The target was a STAS domain-containing protein from Streptomyces.

Target sequence: MLQLISRQDDLVIASLEGEVDLFTSDEVRAAGERLLDDGCRLLILDTSPLTYIDSSGITALLALWQRLEDEHGALIMAIPDEHLRRRMGILGLDGVITVTATLHDALTRARAIGAGAVPRPRTSQTEAETA

Starting antibody Fv, numbered sequentially along each chain: VH: EVQLVQSGAEVKKPGASVKVSCKASGYTFTRDYMHWVRQAPGQGLEWIGYISPLNGRTTYRRKFQGRVTMTADTSTSTVYMELSSLRSEDTAVYYCARRRTHFSYLDYWGQGTLVTVSS VL: DVQVTQSPSSLSASVGDRVTITCRSSQSASDELIGNRLSWYLHKPGKAPQLLIYEASTRASGVPDRFSGSGSGTDFTLTISSLQPEDFATYYCQQQWDRLFTFGQGTKVEIK

The predicted pose of the binder on its target:
């Protein structure tokens, strides 16, 4: 499930807890969309309490990512579990969704993205135009 | 270069309304927030509120809730602040100021607009 | 509501003096994950305010290194290590607490 940890205006840190699958992914997406409706532009997801995620869960996260991109925001996932981080890399999702190993790295990355100093992941249409 | 250019000075009577404009250039208008801050004669800076031009969402200091309305026109890159039911205490210089998304500070300021409320 | 109080309200100093201004808030401006949400501004009559320090200690672009900021939690400090003629102004701290933005009452620095 998606749980609010901390908010400072448009910056939200939330956790993904337990299983995110066919039975829960709609609720996760709805909770994320409520945060975005309430003004969230930077969403940091701590996945340390995440135990399972499938294709339905990944689809829900991509929906939130797309909306944040459309609104000039960002989705950053802090994934301390090395196996899950590797799986995100194999699926190519770390080229779409920004992934870090820790919350501290996620916050550092968020500030760099907001300042425009760090290259965005390669699948953005606007980034394809710079080559 | 970021520039914020405000409308000219206003003189109003008590009970009237004033609408101050702030035209932004040099950045992506919908990406960042616009704040309004005022300074009454002999007083410090006082935060009024902000607007997101992306979606029109506003947050106002409680003191101004019900008297202030902020709007944004993305076609002209202009924000507006309207203050109603004016009193002599509302005499101040009104500034617009930009806050970048994800940051907590106001990096660029307009030149200020003097609003005088006198009987 | 967040209350932010600066100390002193005014001071007189000479060119070359070390000046220290403090800012105290009723709500913490620090978060272990998000960092320090406190900024310092310089304001001269007839001009718009100018950002000096953000995130408690980071100098804005073009700000001389004689300006430094420090502190955490509810207590923050601006230091001018060697006051220059152009530094006579009013200084404001400003805090963000969630969606609320609050200025201190200001500290006027005058020539002795």
């Amino acid at each position: 499930m998606l749980q609010l940890i901390s908010r400072q205006d448009d910056l939200v840190i939330a956790s993904l807890e337990g299983e995110v699958d066919l039975f829960t992914s709609d609720e996760v997406r709805a909770a994320g969309e409520r945060l975005l409706d309430d003004g969230c532009r930077l969403l940091i997801l701590d996945t340390s309490p995440l135990t399972y995620i499938d294709s339905s869960g990944i689809t829900a996260l991509l929906a939130l990512w797309q909306r944040l991109e459309d609104e000039h925001g960002a989705l950053i996932m802090a994934i301390p579990d090395e196996h899950l981080r590797r799986r995100m890399g194999i699926l190519g999702l770390d080229g779409v969704i920004t992934v870090t190993a820790t919350l501290h790295d996620a916050l550092t990355r968020a500030r760099a993205i907001g300042a425009g100093a760090v290259p965005r992941p390669r699948t953005s249409q606007t980034e394809a135009e710079t080559a | 270069e970021v520039q914020l250019v405000q409308s000219g000075a206003e003189v109003k009577k008590p009970g009237a309304s004033v609408k101050v404009s702030c035209k932004a250039s040099g950045y992506t208008f919908t990406r960042d927030y616009m704040h309004w801050v005022r300074q009454a004669p002999g007083q410090g800076l006082e935060w009024i509120g902000y607007i997101s031009p992306l979606n029109g969402r506003t947050t106002y200091r409680r003191k101004f809730q019900g008297r202030v309305t902020m709007t944004a026109d993305t076609s002209t890159s202009t924000v507006y602040m309207e203050l109603s039911s004016l009193r002599s205490e509302d005499t101040a210089v009104y500034y617009c100021a930009r806050r970048r998304t994800h940051f907590s500070y106001l990096d660029y300021w307009g030149q200020g607009t003097l609003v005088t409320v006198s009987s | 509501d967040v209350q932010v109080t600066q100390s002193p309200s005014s001071l007189s100093a000479s060119v070359g003096d070390r000046v220290t201004i403090t800012c105290r808030s009723s709500q913490s401006a620090s978060d272990e994950l998000i960092g320090n949400r406190l900024s310092w501004y310089l304001h001269k009559p007839g001009k718009a305010p100018q950002l000096l320090i953000y995130e408690a200690s980071t100098r804005a672009s073009g700000v001389p290194d004689r300006f430094s900021g420090s502190g955490s939690g509810t207590d923050f400090t601006l230091t001018i290590s060697s006051l220059q003629p152009e530094d006579f102004a009013t200084y404001y701290c400003q805090q963000q607490w969630d969606r609320l933005f609050t200025f201190g009452q200001g500290t006027k620095v005058e020539i002795k």

The structures and binding effects described here, however plausible, were computed rather than measured.

Trial 1 combined two light-chain substitutions, E to W at position 55 and R to A at position 99, and ranked far worse than the start. Light-chain E55 had only grazed target R111, whereas light-chain R99 had formed salt bridges with target D9 and D38 and a hydrogen bond to the D38 backbone. Alanine can do none of this, which suggested a cause, but the variant could not be placed reliably and the bulky tryptophan may have contributed.

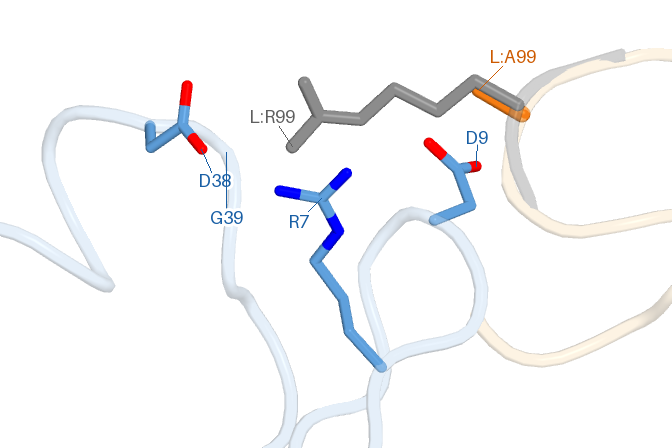
Light-chain R to A at position 99, overlaid on the earlier pose, with the old side chain gray, the new one orange and target R7, D9, D38 and G39 blue. Each close-up shows one of several predicted models, with close polar atoms joined by dashes; the text counts only contacts that most of the models share.

In trial 2, the light chain took R to Y at position 37 and D to E at position 98. Computed binding fell sharply. Light-chain R37 had brushed target Q8, while light-chain D98 had paired with target R7 and made backbone-mediated hydrogen bonds with Q8 and D9. The longer glutamate might have strained that arrangement, but there was no dependable model to separate its effect from the tyrosine's.

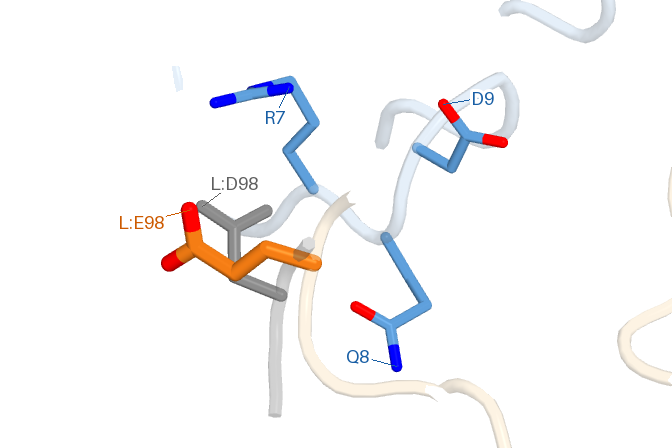
Light-chain D to E at position 98, beside target R7, Q8 and D9.

Trial 3 paired heavy-chain Y to W at position 33 with light-chain I to L at position 34, and ranked far below the start. The tyrosine had hydrogen-bonded to target D10 and R41 and rested against both. The isoleucine had lain against target Q8 and L11, its backbone bonding to R111. Both substitutions altered shape more than chemistry, hinting at a tight fit, although no trustworthy pose emerged.

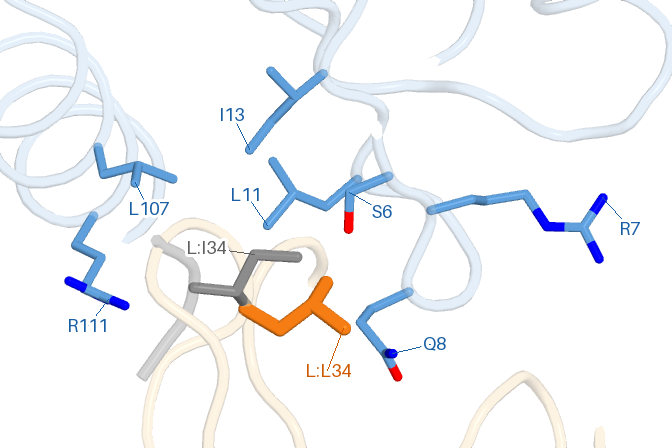
Light-chain I to L at position 34, overlaid on the earlier pose near target Q8, L11, I13 and R111.

Trial 4 made two light-chain substitutions, I to L at position 34 and R to L at position 37, and computed binding went down. Both original CDR-L1 residues had touched target Q8, the arginine only lightly. The variant's placement was too uncertain to show what became of those contacts, and the start remained the current lead.

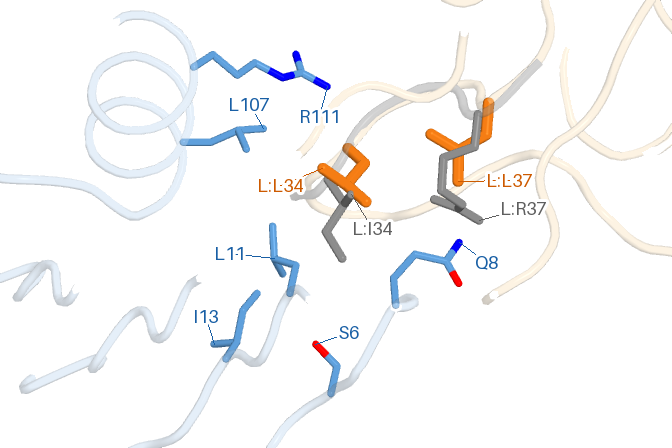
Light-chain I to L at position 34 and R to L at position 37, with target Q8, L11 and R111.

Trial 5 changed the heavy chain, S to D at position 52 and T to I at position 101, and ranked far better. Both original residues had hydrogen-bonded to target R41. Now the aspartate in CDR-H2 formed a salt bridge with it, while the isoleucine in CDR-H3 kept the packing without the hydrogen bond. The backbone of heavy-chain T30 also bonded to target R41, and heavy-chain H102 traded its contact there for target L11. Arginine offers a charged tip and a greasy stem, so an acid and a hydrophobe plausibly suited it, though neither could be credited alone. Both were carried forward in the current lead.

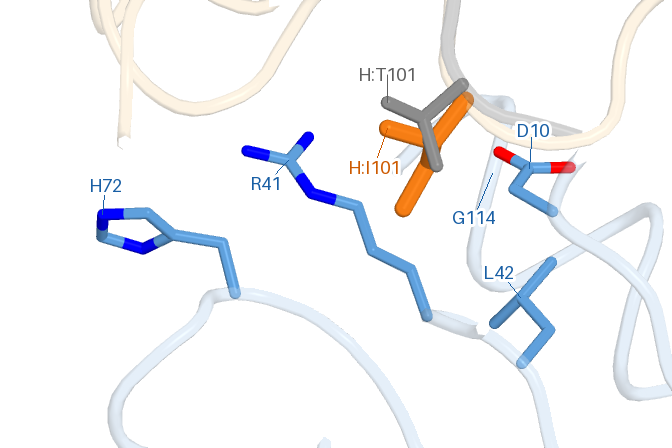
Heavy-chain T to I at position 101, among target D10, R41, L42, H72 and G114.

With light-chain I to N at position 34 and R to K at position 99, trial 6 ranked worse than the current lead. The isoleucine had packed against target Q8, L11 and I13, but the polar asparagine scarcely reached L11 and R111, and neighbouring light-chain L33 lost target L103. The lysine kept the salt bridge to target D9 but lost the links to D38, perhaps because an amine cannot span partners as a guanidinium can. Either loss could have mattered.

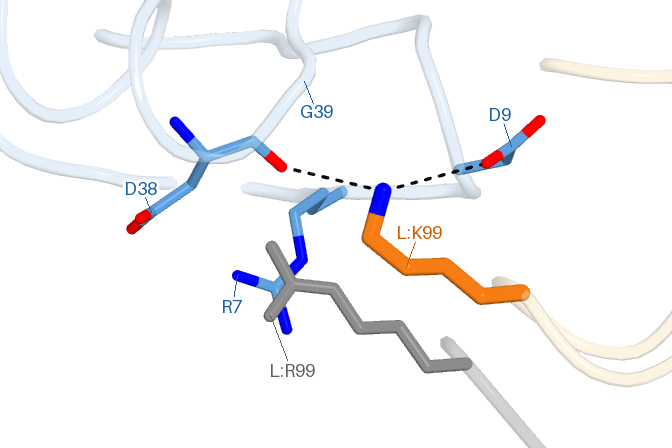
Light-chain R to K at position 99, facing target R7, D9, D38 and G39.

Trial 7 introduced heavy-chain R to P at position 99 and light-chain R to H at position 37, and computed binding dropped steeply. The heavy-chain arginine had formed a salt bridge with target D9, while the light-chain one had merely skimmed target Q8. Proline removed a charge and may have distorted CDR-H3, but without a reliable pose this remained an inference.

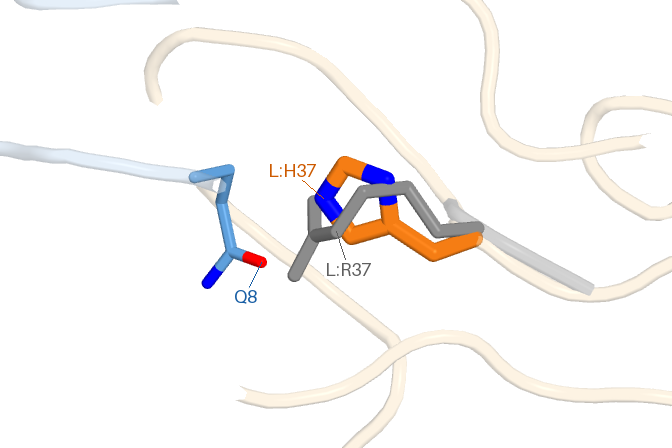
Light-chain R to H at position 37, overlaid on the earlier pose beside target Q8.

In trial 8, heavy-chain D to I at position 52 came with light-chain Q to S at position 96. The pair ranked far worse. Isoleucine could not replace the aspartate's salt bridge to target R41, and the glutamine had made only glancing contact with target Q8 and D9. The lost acid seemed the likelier cause, though the complex could not be modelled with confidence.

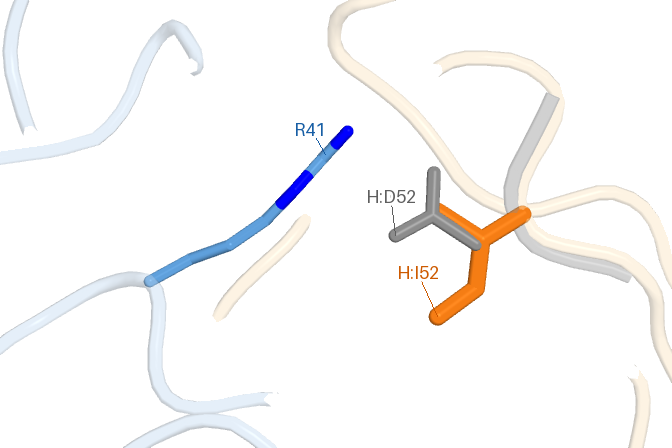
Heavy-chain D to I at position 52, overlaid on the earlier pose next to target R41.

Trial 9 made a single substitution, heavy-chain H to F at position 102, and computed binding went up greatly. Like the histidine, the phenylalanine sat among target L11, L42, A110 and R111, with its backbone bonded to D10. Nearby, heavy-chain I101 gained target L42, and light-chain I34 gained target R7 while losing its backbone bond to R111. Since the ring's partners were unchanged, the probable explanation was that this largely nonpolar pocket preferred a ring with no nitrogens to desolvate. This variant became the current lead.

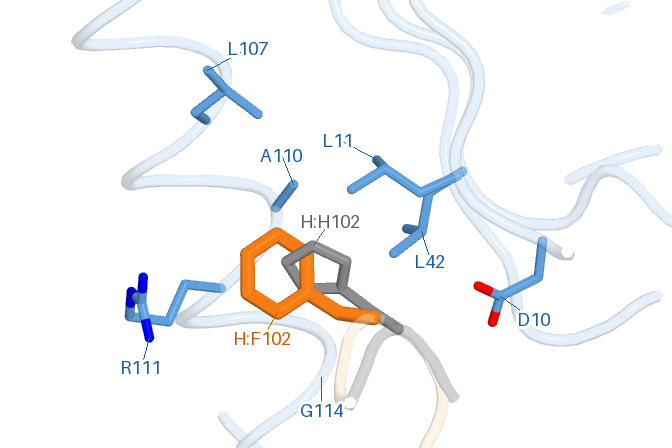
Heavy-chain H to F at position 102, surrounded by target D10, L11, L42, A110 and R111.

Trial 10, heavy-chain Y to H at position 108 with light-chain I to A at position 34, ranked worse. Neither residue at heavy-chain position 108 touched the target consistently. The isoleucine had covered target S6, R7, Q8 and L11, whereas alanine packed only against Q8, although the backbone bond to R111 returned. The pose shifted, and heavy-chain F102 left target A110 and R111 for R41. The smaller light-chain side chain probably gave the interface less support.

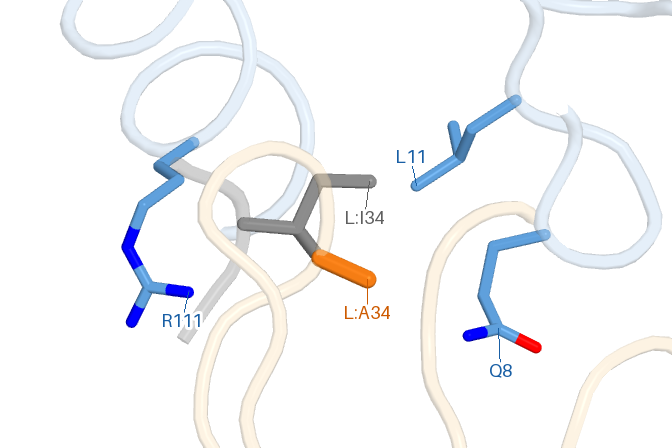
Light-chain I to A at position 34, with the old binder overlaid on the new pose near target Q8, L11 and R111.

Trial 11 tested light-chain I to L at position 34 alone. Computed binding went down a long way. Leucine kept target Q8 and L11, reached L107 and restored the backbone bond to R111, but gave up S6 and R7. The binder moved, and light-chain D31 lost its hydrogen bond to target S6. As these side chains differ only in branching, isoleucine's shape appeared to matter for fitting along the target strand.

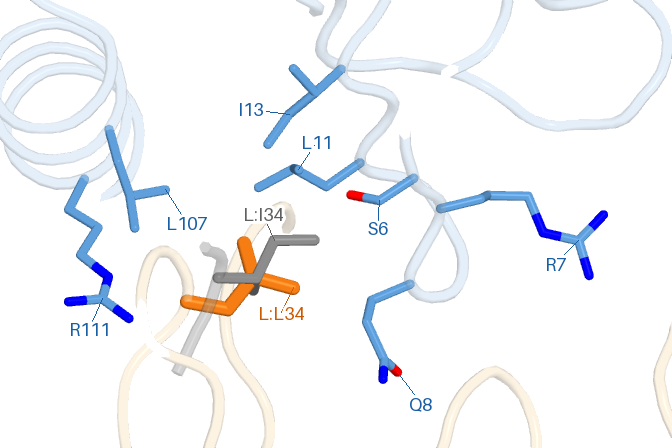
Light-chain I to L at position 34, with target S6, R7, Q8, L11, L107 and R111.

Heavy-chain I to P at position 101 joined light-chain I to L at position 34 in trial 12, which ranked far worse. Heavy-chain I101 had packed against target R41 and L42, but proline hardly touched D10 and R41. The leucine held only target Q8 and L11. In the shifted pose, heavy-chain T30 lost its bond to target R41, and heavy-chain F102 lost target A110 and R111. Because the leucine had been so costly alone, the proline's share was unclear.

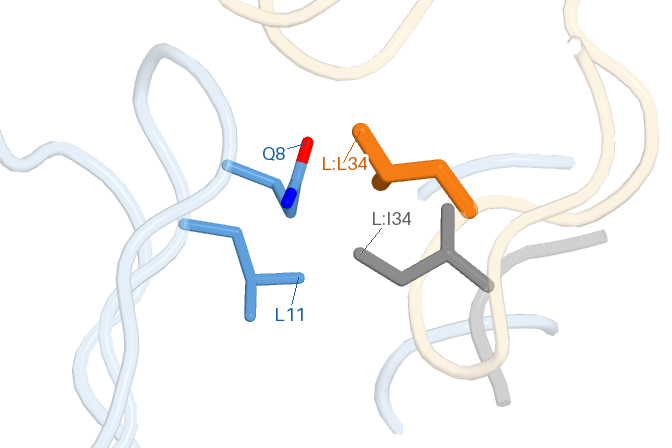
Light-chain I to L at position 34, with the old binder overlaid on the new pose beside target Q8 and L11.

Trial 13 combined heavy-chain F to R at position 102 with light-chain R to S at position 37, and computed binding fell heavily. The new arginine retained most of the ring's contacts, losing target A110, but placed a charge beside target L11 and L42, which was presumably unfavourable. Light-chain R37 had by now settled against target Q8, which serine barely reached. Light-chain D31 also lost its bond to target S6.

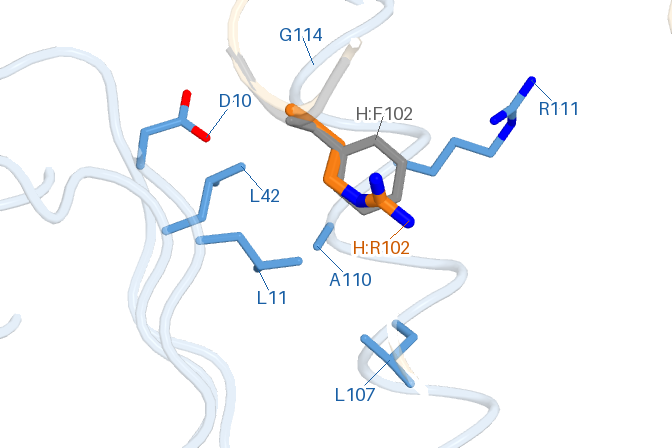
Heavy-chain F to R at position 102, among target D10, L11, L42, A110 and R111.

In trial 14, heavy-chain F to D at position 102 on its own ranked far worse. The pose changed, and the aspartate lay against target L62, having lost all of the phenylalanine's contacts. Heavy-chain T30 and R31 lost their backbone bonds to target R41. A small carboxylate was probably too costly to bury between the target's leucines.

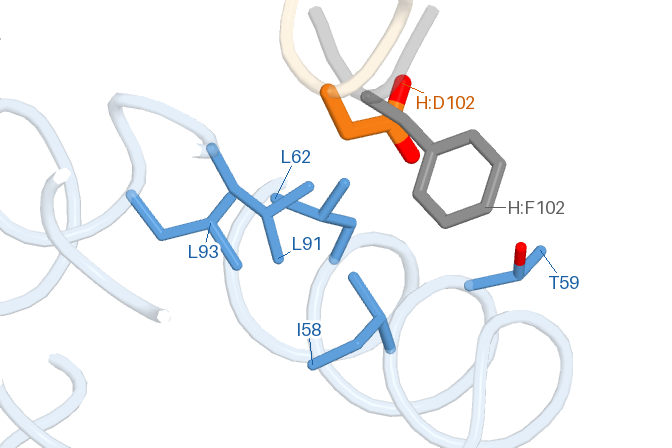
Heavy-chain F to D at position 102, with the old binder overlaid on the new pose near target I58, T59, L62, L91 and L93.

Trial 15 brought together heavy-chain Y to K at position 33 and light-chain D to N at position 98, and computed binding went up. Where the tyrosine had packed against and hydrogen-bonded to target D10, the lysine formed salt bridges with both D9 and D10. The asparagine gave up the salt bridge to target R7 but kept the hydrogen bonds with Q8 and D9. As the pose adjusted, heavy-chain R99 gained a salt bridge to target D10 and light-chain R99 lost its own to target D9. Both substitutions made the binder more positive near this acidic loop, which may explain the gain, though neither was tested alone. Both entered the current lead.

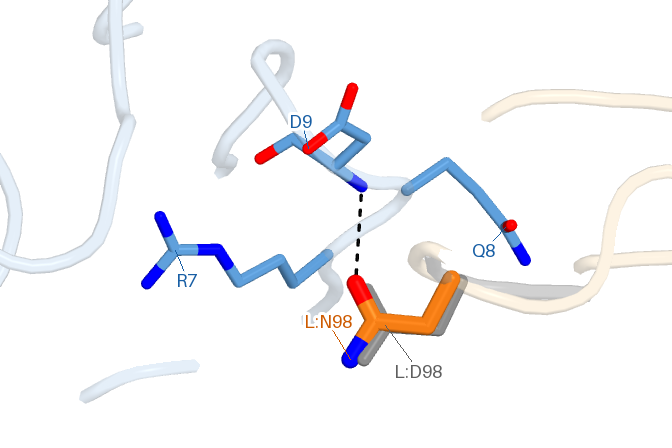
Light-chain D to N at position 98, alongside target R7, Q8 and D9.

Trial 16 made light-chain R to W at position 37 and ranked worse. Tryptophan kept the packing against target Q8 and added a hydrogen bond to it, and light-chain Q96 engaged the same residue. However, heavy-chain K33 lost its salt bridge to target D9. That loss may have outweighed the gains, but the contacts did not clearly explain the result.

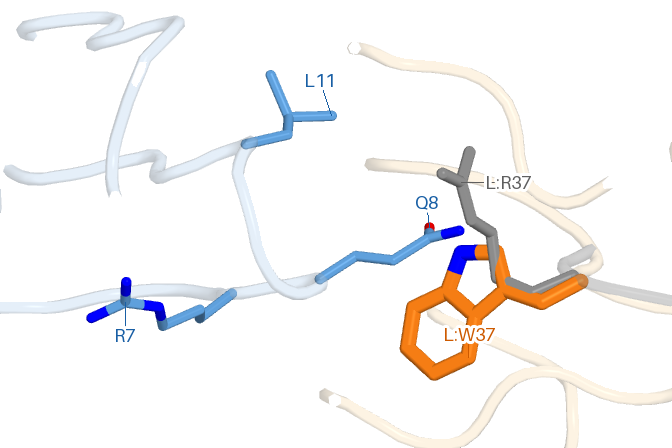
Light-chain R to W at position 37, near target R7, Q8 and L11.

The best design overall came from trial 15 and ranked far better than the start, with a confidently predicted interface. It carried heavy-chain K33, D52, I101 and F102, and light-chain N98.

Final sequence: VH: EVQLVQSGAEVKKPGASVKVSCKASGYTFTRDKMHWVRQAPGQGLEWIGYIDPLNGRTTYRRKFQGRVTMTADTSTSTVYMELSSLRSEDTAVYYCARRRIFFSYLDYWGQGTLVTVSS VL: DVQVTQSPSSLSASVGDRVTITCRSSQSASDELIGNRLSWYLHKPGKAPQLLIYEASTRASGVPDRFSGSGSGTDFTLTISSLQPEDFATYYCQQQWNRLFTFGQGTKVEIK

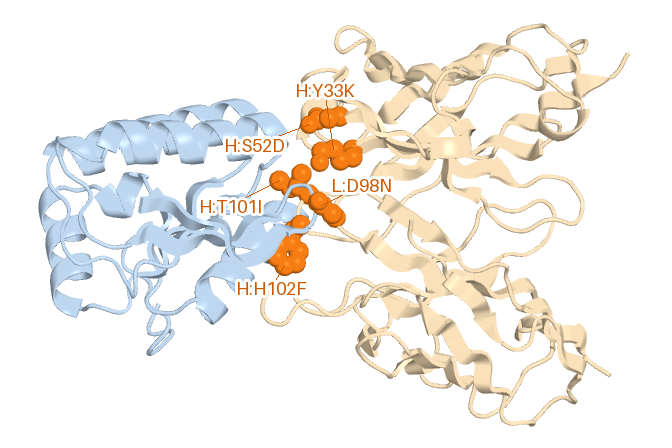
The whole final complex, with the target pale blue, the binder pale orange and side chains that differ from the start as orange spheres.

Taken together, the predictions favoured a nonpolar aromatic ring at heavy-chain position 102, in the pocket lined by target L11, L42, A110 and R111, and isoleucine at light-chain position 34, along the target strand from S6 to I13. Around target R41, they favoured an acid at heavy-chain position 52 paired with a hydrophobe at heavy-chain position 101. The target's acidic D9 and D10 were best met by heavy-chain K33 and R99, with neutral light-chain N98 hydrogen-bonding alongside and light-chain R99 reaching target D38.

The clearest things to avoid, in these predictions, were aspartate at heavy-chain position 102, leucine at light-chain position 34 and tryptophan at light-chain position 37. Paired substitutions argued less directly against arginine in the nonpolar pocket, proline in CDR-H3, small or polar residues at light-chain position 34, and replacing heavy-chain D52 or light-chain R37 or R99.